# Substitutions in an antibody against a winged helix-turn-helix regulator

The target was a winged helix-turn-helix transcriptional regulator from Rhodospirillales.

Target sequence: MSTSKKIMSDILDETGGCVCLNLRGAARAVTQFYDGILKPSGLKVTQFSVLAAVATEGLASMTTISKTLVMDRTTLTRNLKPLFDRGLVKEGKNGADRRQRQISLTREGQAALSKALPLWEEAQKQFLSGIGYARWQGMLRLLNETIKLSN

Starting antibody Fv, numbered sequentially along each chain: VH: EVQLVESGPALVKPTQTLTLTCSFSGFDLDTQLVIVSWIRQPPGKALEWLALIHPNLGDKYITYSSSLKTRLTISKDTSKSQVVLTMTNMDPVDTATYYCARVWLDARRGLLLLDLWGRGTLVTVSS VL: QPVLTQPPSASGTPGQRVTISCSGSSSSFADYFVSWYQQVPGTAPKLLIYGNFFRPSGVPDRFSGSKSATSASLAISGLQSEDEADYYCAASRGPNSRVWVFGGGTKLTVL

Modelled complex:
């Protein structure tokens, strides 16, 4: 066993593991779980989340969507591209000012979000029945604090 | 701009069926996610949740108060962008202000919330 | 479903901090998220707090919420005369629940 592997193993045993590694691993696993249940909707869970955030605003700025989803501008732009390509979102009425891009759903985007909603609720019910509803409330509080500490 | 407006009779006799309509103005059901709920409040008393529906999904997305389920029917009027609540066998204890409200999804937190309420309509049940 | 119990009344003077409690009757209350509504007499309720402690856009940060396994609280700091209203807690079971149970309400008087 190399010295680097032994040192890392000792750190993980003593600290309970890296915060970043565990959160990224959990996020990947949960994303795959939700994507599987959402498959009949034609949306991945991240696409569902973007559409839902836009629909909440009706006409949403990039800044508002970024804050709601905890997503930087570059990541949000990459996530929006497939939704634009599929005709699920469109530029807002004042699209001439590109520094203040505004995004809204198309009729097709609203329909896609609505079809996905019961499936997303099913994913929520399955996951939370497994982990426990009260435990999820505690976890949500800790995740909110984690986001605040990292800013 | 965004408003929900309740309409229906101000007076209903006992045993009659109440029909209430919730009409939307200032937003577009074709581009926004809107779920509609009904809540009532007897004079001087607490709020009581009744039912909800997703207007675009209709019958596929309906929930009723368990205690009133046998008396309630909620439906959409697809031609008018309206939601309709009916309540059978009215009794004087059903005298209340009836509100419709928007149910909105906070997608980041996975929470449904009653964020926009109509002004309400008073329904009196008496002989 | 839990029965939500609130004190029938509360009072405070301008500038003070007031707390309104909401107690759940069932051991399952720990599974529920709480929301809070302000109702000025003669008007429709307005959402103040959801998910135990989140504020919707436009609600001042002097309104705050908290929750334990058996109770929830709404706190109003910097009390103002326009805060005189009825306050209702509501509970829904877990995220994406489509059902709400309301408390009996608390009349807040600003002295």
């Amino acid at each position: 066993m190399s010295t680097s592997k032994k040192i890392m193993s000792d750190i993980l045993d003593e600290t309970g593991g890296c915060v970043c590694l565990n959160l990224r691993g959990a996020a990947r696993a949960v994303t795959q779980f939700y994507d599987g249940i959402l498959k009949p909707s034609g949306l991945k869970v991240t696409q569902f989340s973007v559409l839902a955030a836009v629909a909440t605003e009706g006409l949403a700025s990039m800044t508002t969507i970024s804050k709601t989803l905890v997503m930087d501008r570059t990541t949000l732009t990459r996530n929006l591209k497939p939704l634009f390509d599929r005709g699920l979102v469109k530029e807002g009425k004042n699209g001439a000012d590109r520094r203040q891009r505004q995004i809204s759903l198309t009729r097709e985007g609203q329909a896609a979000l609505s079809k996905a909603l019961p499936l997303w609720e099913e994913a929520q019910k399955q996951f939370l029945s497994g982990i426990g509803y009260a435990r999820w409330q505690g976890m949500l509080r800790l995740l909110n604090e984690t986001i605040k500490l990292s800013n | 701009e965004v408003q929900l407006v309740e309409s229906g009779p101000a007076l209903v006799k006992p045993t009659q069926t109440l029909t209430l309509t919730c009409s939307f103005s200032g937003f577009d059901l074709d581009t926004q996610l809107v779920i509609v709920s009904w809540i009532r409040q007897p004079p001087g008393k607490a709020l009581e949740w009744l039912a909800l529906i997703h207007p675009n999904l209709g019958d596929k997305y309906i929930t009723y108060s368990s205690s009133l389920k046998t008396r309630l029917t909620i439906s959409k009027d697809t031609s008018k962008s309206q939601v309709v609540l009916t309540m059978t066998n009215m009794d004087p204890v059903d005298t209340a202000t009836y509100y419709c409200a928007r149910v909105w999804l906070d997608a980041r937190r996975g929470l449904l919330l009653l964020d926009l309420w109509g002004r309400g309509t008073l329904v009196t049940v008496s002989s | 479903q839990p029965v939500l119990t609130q004190p029938p009344s509360a009072s405070g003077t301008p500038g003070q901090r007031v707390t309104i409690s909401c107690s759940g009757s069932s051991s399952s209350f720990a599974d529920y998220f709480v929301s809070w509504y302000q109702q000025v007499p003669g008007t429709a309720p307005k959402l103040l707090i959801y998910g135990n402690f989140f504020r919707p856009s436009g609600v001042p940060d002097r309104f705050s919420g908290s929750k334990s396994a058996t109770s929830a609280s709404l706190a109003i700091s910097g009390l103002q005369s326009e805060d005189e209203a009825d306050y209702y807690c509501a509970a829904s079971r877990g995220p994406n629940s489509r059902v709400w149970v309301f408390g009996g309400g608390t009349k807040l008087t600003v002295l």

Every structure and outcome here came from computer prediction, and none was measured in an assay.

## Design 1

Heavy-chain D30E + light-chain R93V was expected to make little difference, so the starting antibody remained the parent sequence. In CDR-H1, the longer glutamate kept the salt bridge to target R107 but no longer packed against it. In CDR-L3, valine gave up a faint contact with target Y133. Hydrogen bonds from heavy-chain Q32 and N56 to target Q110 also disappeared, at no evident net cost.

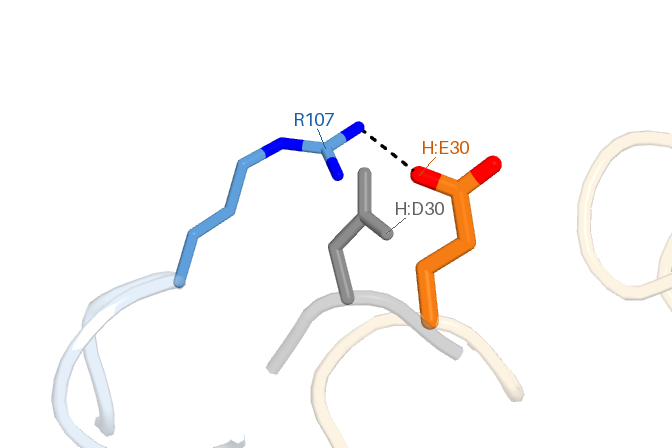
Heavy-chain D30E beside target R107, with the old side chain in gray, the new one in orange and the target in blue. These views use one predicted model apiece and draw its polar contacts as dashes; some don't hold up in repeat predictions, and the text doesn't count them.

## Design 2

Heavy-chain R108Y was expected neither to help nor to hurt, and was not kept. The CDR-H3 arginine had rested against target V70, and tyrosine reached target L69 as well. An aromatic ring is a reasonable partner for these nonpolar side chains, but the wider contact brought no advantage.

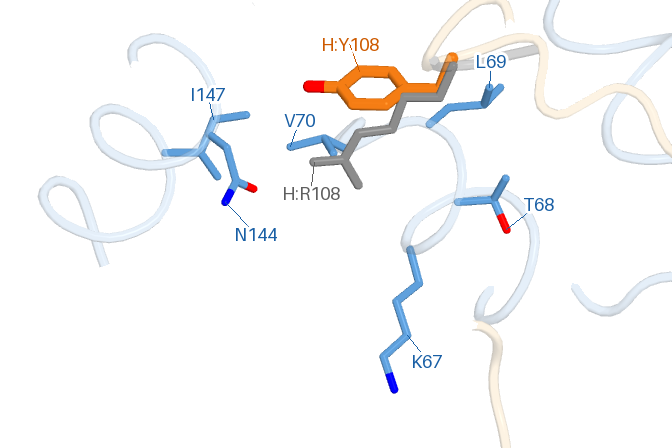
Heavy-chain R108Y with target residues including L69, V70 and I147.

## Design 3

The expected effect of light-chain N96Q was neutral, leaving the parent sequence unchanged. In CDR-L3, asparagine had packed against target W120 and E121 and hydrogen-bonded to the E121 backbone. The longer glutamine lay against target K125 and Y133 instead. Light-chain P95 left target L128 and picked up W120 and E121, perhaps compensating.

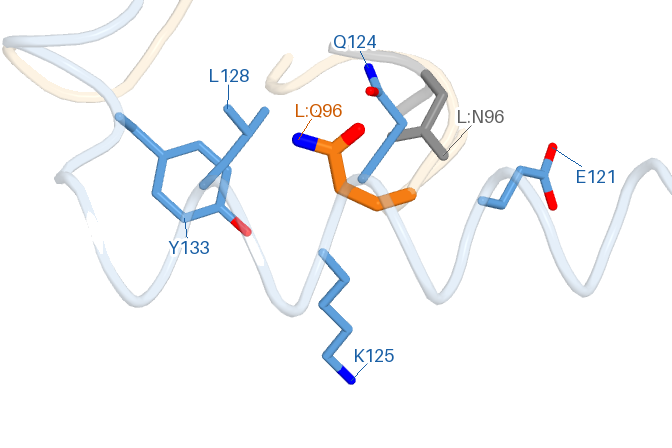
Light-chain N96Q near target E121, K125 and Y133, with the old antibody laid onto the new pose.

## Design 4

Light-chain N96K + R98F was expected to leave binding much the same and was set aside. Lysine found no steady partner in place of asparagine's contacts with target W120 and E121. Phenylalanine, being uncharged, lost arginine's salt bridge to E121. New heavy-chain hydrogen bonds to the backbone of target A55 and T56 may have offset these losses.

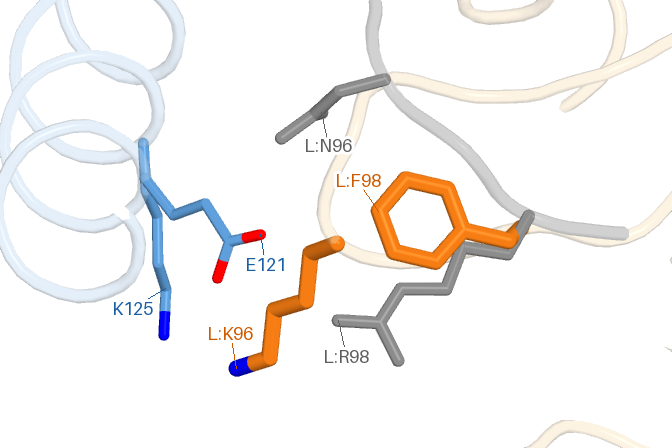
Light-chain N96K + R98F near target E121 and K125, with the old antibody superimposed on the new pose.

## Design 5

No real change was expected from heavy-chain W104Y + R108F, and the parent sequence stood. Tyrosine still leaned on target T56 but lacked tryptophan's hydrogen bond to it. Phenylalanine extended the contact at target V70 to L69 and I147. As in design 2, a ring at this CDR-H3 position covered more nonpolar surface without improving the design.

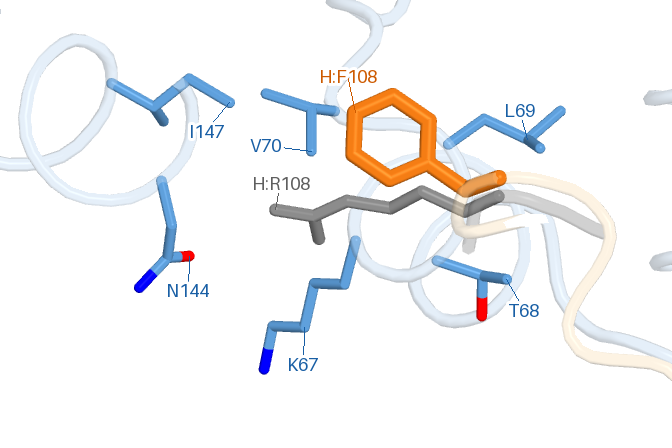
Heavy-chain R108F with target L69, V70, I147 and their neighbours.

## Design 6

Heavy-chain N56R + G110Y came out level with the parent sequence in the prediction and was dropped. Arginine preserved the CDR-H2 hydrogen bond to target Q110. Where the CDR-H3 glycine had only grazed target W120 and Q124, tyrosine packed against F48, A52 and W120. However, CDR-H1 lost its hold on target R107 and L105, so a gain in one loop may have been cancelled in another.

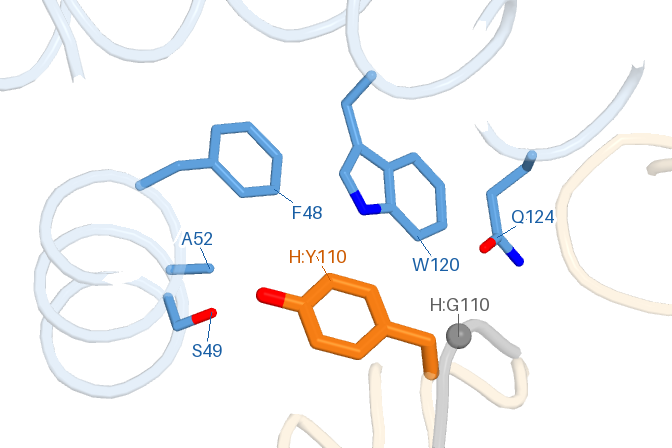
Heavy-chain G110Y among target F48, S49, A52, W120 and Q124.

## Design 7

Heavy-chain Q32T was expected to be neutral and was not carried forward. The CDR-H1 glutamine had packed against target G58 and made a backbone hydrogen bond to target Q110, whereas the shorter threonine only brushed them. The salt bridge from heavy-chain D30 to target R107 also went, suggesting that this edge of the interface tolerated some loosening.

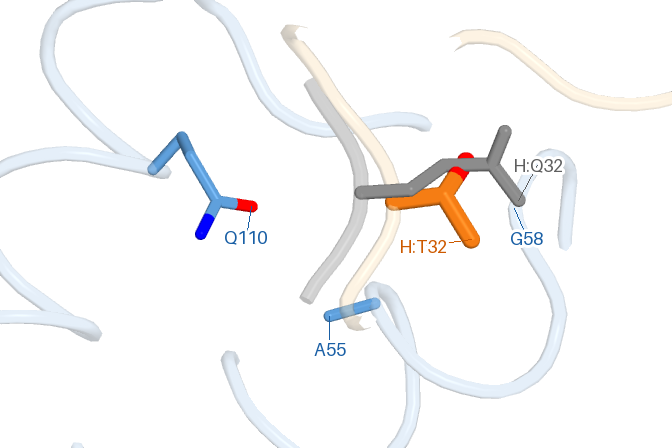
Heavy-chain Q32T beside target A55, G58 and Q110.

## Design 8

Heavy-chain T31D + light-chain F33S was expected to hurt badly and was rejected. The CDR-L1 phenylalanine had covered target W136, Q137 and L140, while the small, polar serine met only Y133. In CDR-H1, aspartate lost threonine's packing against target L105, and elsewhere heavy-chain Y61 let go of target E121. Lost nonpolar packing was a plausible cause, although neither substitution was tested alone.

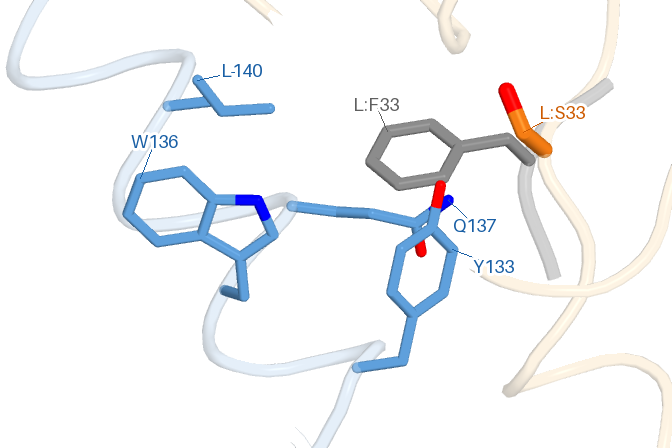
Light-chain F33S with target Y133, W136, Q137 and L140.

## Design 9

Heavy-chain H54Y was expected to help, and this design became the parent sequence. The local contacts did not explain why: the CDR-H2 histidine had hydrogen-bonded to target S114, while tyrosine merely skimmed target L117 and E121. Elsewhere, heavy-chain L33 gained a backbone-to-backbone hydrogen bond with target A55, and heavy-chain R109 bonded to target N144. The larger ring may have reseated the antibody, though both bonds had also appeared in the neutral design 6.

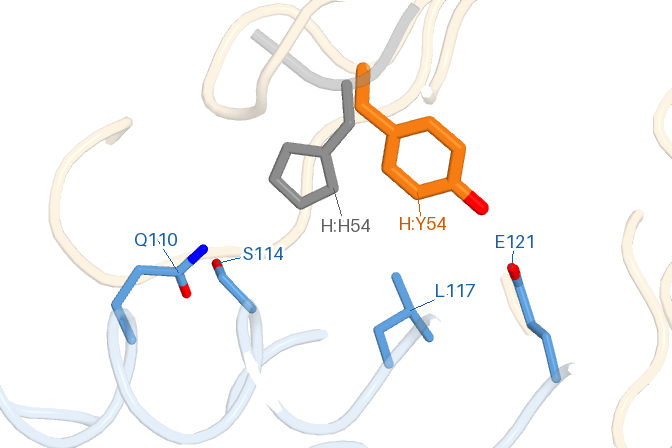
Heavy-chain H54Y near target Q110, S114, L117 and E121.

## Design 10

Heavy-chain L57E was expected to hurt, so the parent sequence kept its leucine. That CDR-H2 side chain had rested on target S114, whereas glutamate made no lasting contact. The backbone bond between heavy-chain L33 and target A55 was lost too. A charged group is costly to take out of water, which may have made it a poor fit against this target helix.

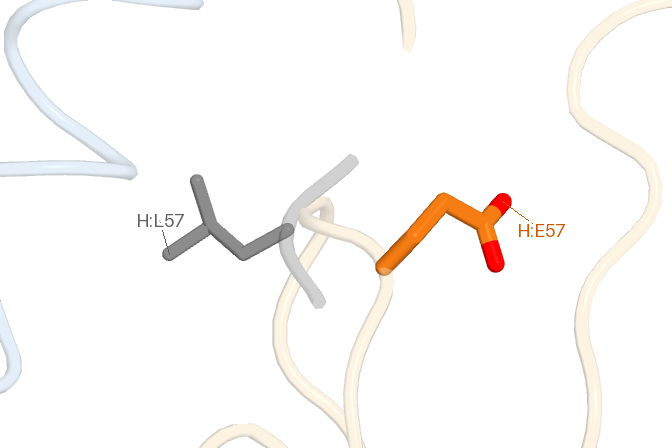
Heavy-chain L57E, with the old antibody laid onto the new pose and no target residue close enough to draw.

## Design 11

With light-chain A30V + F53L, binding was expected to suffer, and both substitutions were discarded. Valine retained the CDR-L1 backbone hydrogen bond to target Q137 and added packing against A134. In CDR-L2, leucine lay against target R141 as phenylalanine had. The contacts thus offered no clear explanation, though an aromatic face can attract arginine's charge in a way leucine cannot.

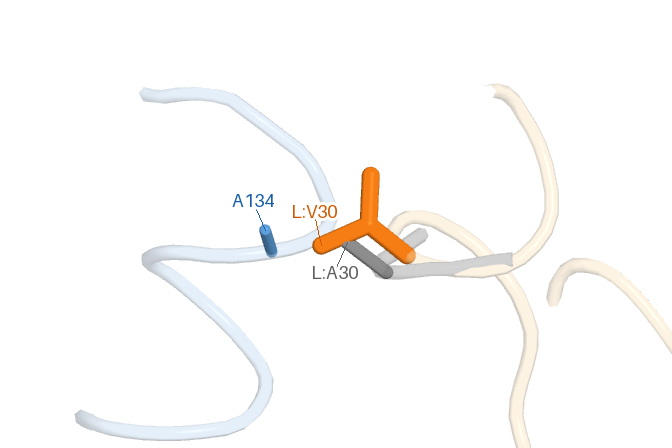
Light-chain A30V next to target A134.

## Design 12

Neither help nor harm was expected from heavy-chain W104H, which was not adopted. Tryptophan had packed against target T56, and the smaller histidine hardly reached it. The bulk of the tryptophan ring therefore seemed to contribute little here.

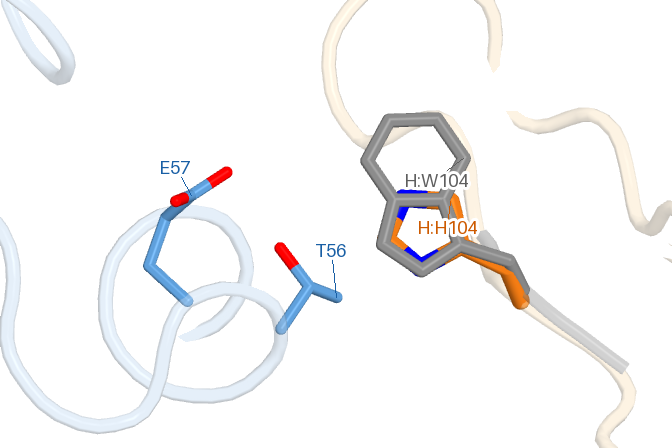
Heavy-chain W104H beside target T56 and E57.

## Design 13

Light-chain F54L + G94A was expected to have little effect, and the parent sequence was retained. The CDR-L2 phenylalanine had contacted target L140 and N144, while leucine kept only a slight touch on N144. Neighbouring light-chain F53 took up packing against that asparagine, possibly covering the loss. In CDR-L3, alanine grazed target Y133 just as glycine had.

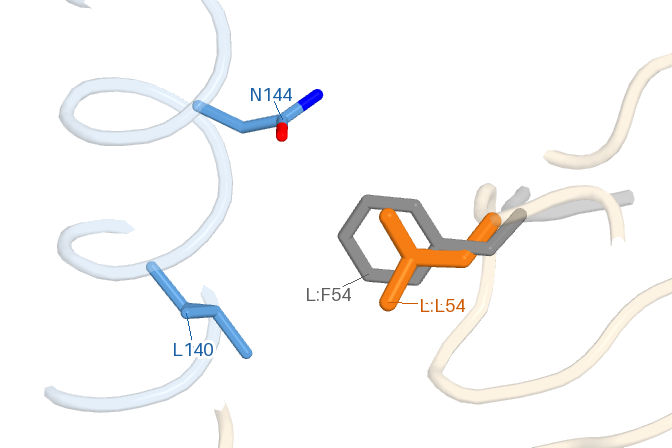
Light-chain F54L with target L140 and N144.

## Design 14

Heavy-chain W104R + L105F was expected to help, and both substitutions joined H54Y in the parent sequence. Arginine kept the packing against target T56 and added a salt bridge to target E57. Leucine had by now only a marginal contact with T56, whereas phenylalanine settled against target A52 and W120 and made a backbone hydrogen bond to T56. Charge pairing and aromatic packing were both plausible contributors, but their shares could not be separated.

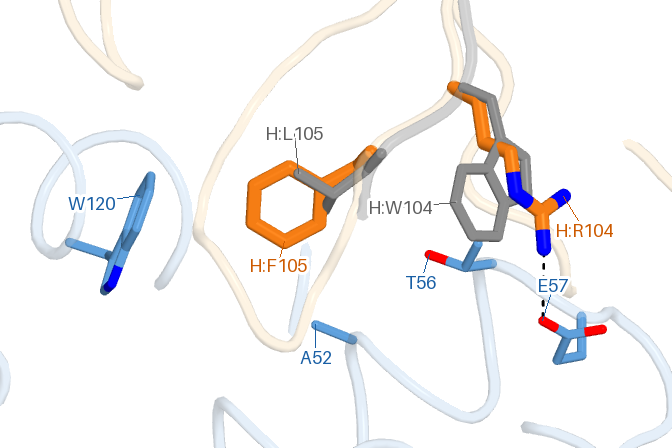
Heavy-chain W104R + L105F with target A52, T56, E57 and W120.

## Design 15

Heavy-chain L33R + F105I was expected to hurt severely and went no further. The CDR-H1 leucine had packed against target A55 and shared a backbone hydrogen bond with it, while arginine lay against target Q110 instead. Isoleucine lost phenylalanine's contacts with target A52 and W120, along with the bond to T56. Neighbouring heavy-chain residues lost contacts with target R107, L105 and T56, suggesting that the pair unsettled both CDR-H1 and CDR-H3.

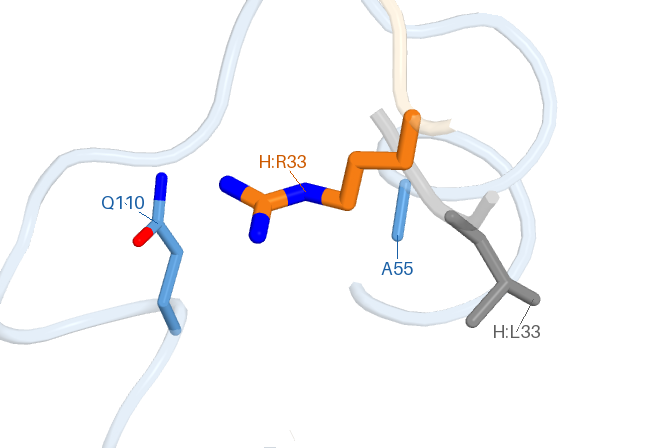
Heavy-chain L33R near target A55 and Q110, with the old antibody overlaid on the new pose.

## Design 16

For light-chain N96L, the expectation was no appreciable change, so asparagine stayed. Leucine turned faint contacts with target E121, Q124, K125 and Y133 into closer packing. Taken with designs 3 and 4, this suggested a permissive position where extra contact counted for little.

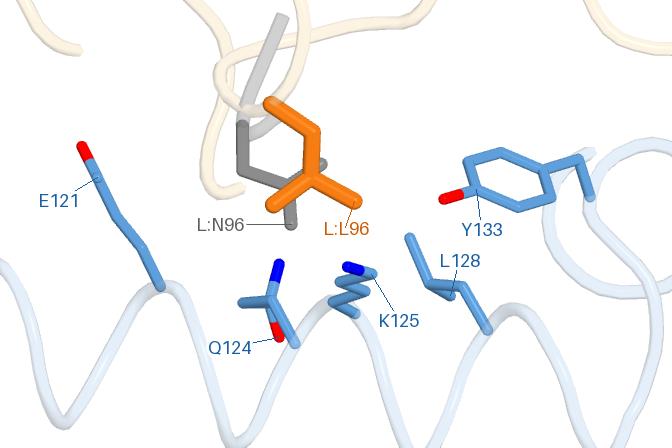
Light-chain N96L among target E121, Q124, K125, L128 and Y133.

## Design 17

Heavy-chain L57M + light-chain R93L was expected to help and was taken into the parent sequence. Methionine kept leucine's contact with target S114 and also reached L117, while heavy-chain Y61 regained its packing and hydrogen bond with target E121. In the light chain, leucine made less contact with target Y133 than arginine had. A flexible, nonpolar residue at heavy-chain 57 may have suited the helix, consistent with design 10, but neither substitution was isolated.

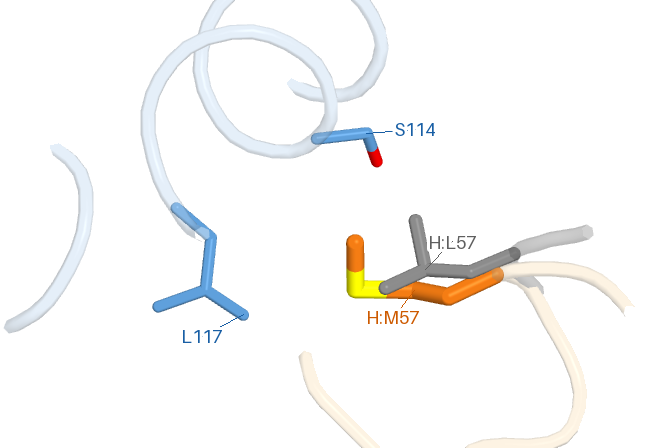
Heavy-chain L57M beside target S114 and L117.

## The final antibody and what the target favored

Design 17 was the best overall, carrying heavy-chain H54Y + L57M + W104R + L105F and light-chain R93L. Together these were expected to help greatly relative to the starting antibody, and the interface was predicted with confidence.

Final sequence: VH: EVQLVESGPALVKPTQTLTLTCSFSGFDLDTQLVIVSWIRQPPGKALEWLALIYPNMGDKYITYSSSLKTRLTISKDTSKSQVVLTMTNMDPVDTATYYCARVRFDARRGLLLLDLWGRGTLVTVSS VL: QPVLTQPPSASGTPGQRVTISCSGSSSSFADYFVSWYQQVPGTAPKLLIYGNFFRPSGVPDRFSGSKSATSASLAISGLQSEDEADYYCAASLGPNSRVWVFGGGTKLTVL

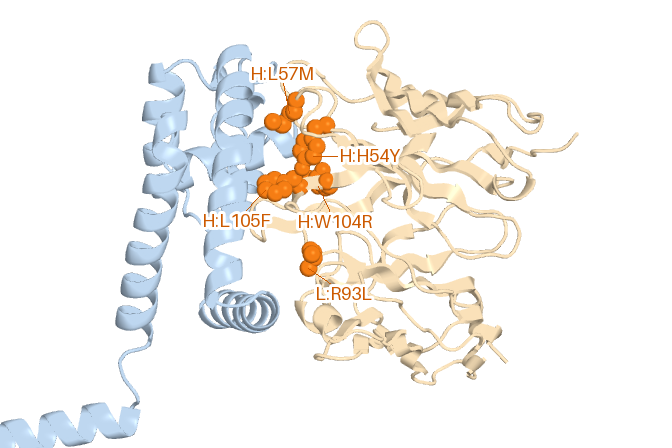
The whole final complex, with the target in pale blue, the antibody in pale orange and the side chains changed from the start as orange spheres.

In the heavy chain, the predictions favored arginine at 104 facing target E57, combined with phenylalanine at 105 against target A52 and W120. They also favored tyrosine at heavy-chain 54 and a nonpolar side chain at 57, along the target helix bearing S114 and L117. Heavy-chain L33 held target A55, and heavy-chain T31 rested on target L105.

In the light chain, the favored designs kept aromatic F33 over target W136, Q137 and L140, aromatic F53 against target R141, and a small A30 among the residues hydrogen-bonding to target Q137.

The predictions disfavored glutamate at heavy-chain 57 and the light-chain pair A30V + F53L. The largest penalties came from pairs that put a charge at heavy-chain 31 or 33 while removing a well-packed phenylalanine. Extra contact at heavy-chain 108 or light-chain 96 earned nothing by itself. Overall, the predictions favored preserving the aromatic anchors and adding charge where an opposite charge lay within reach.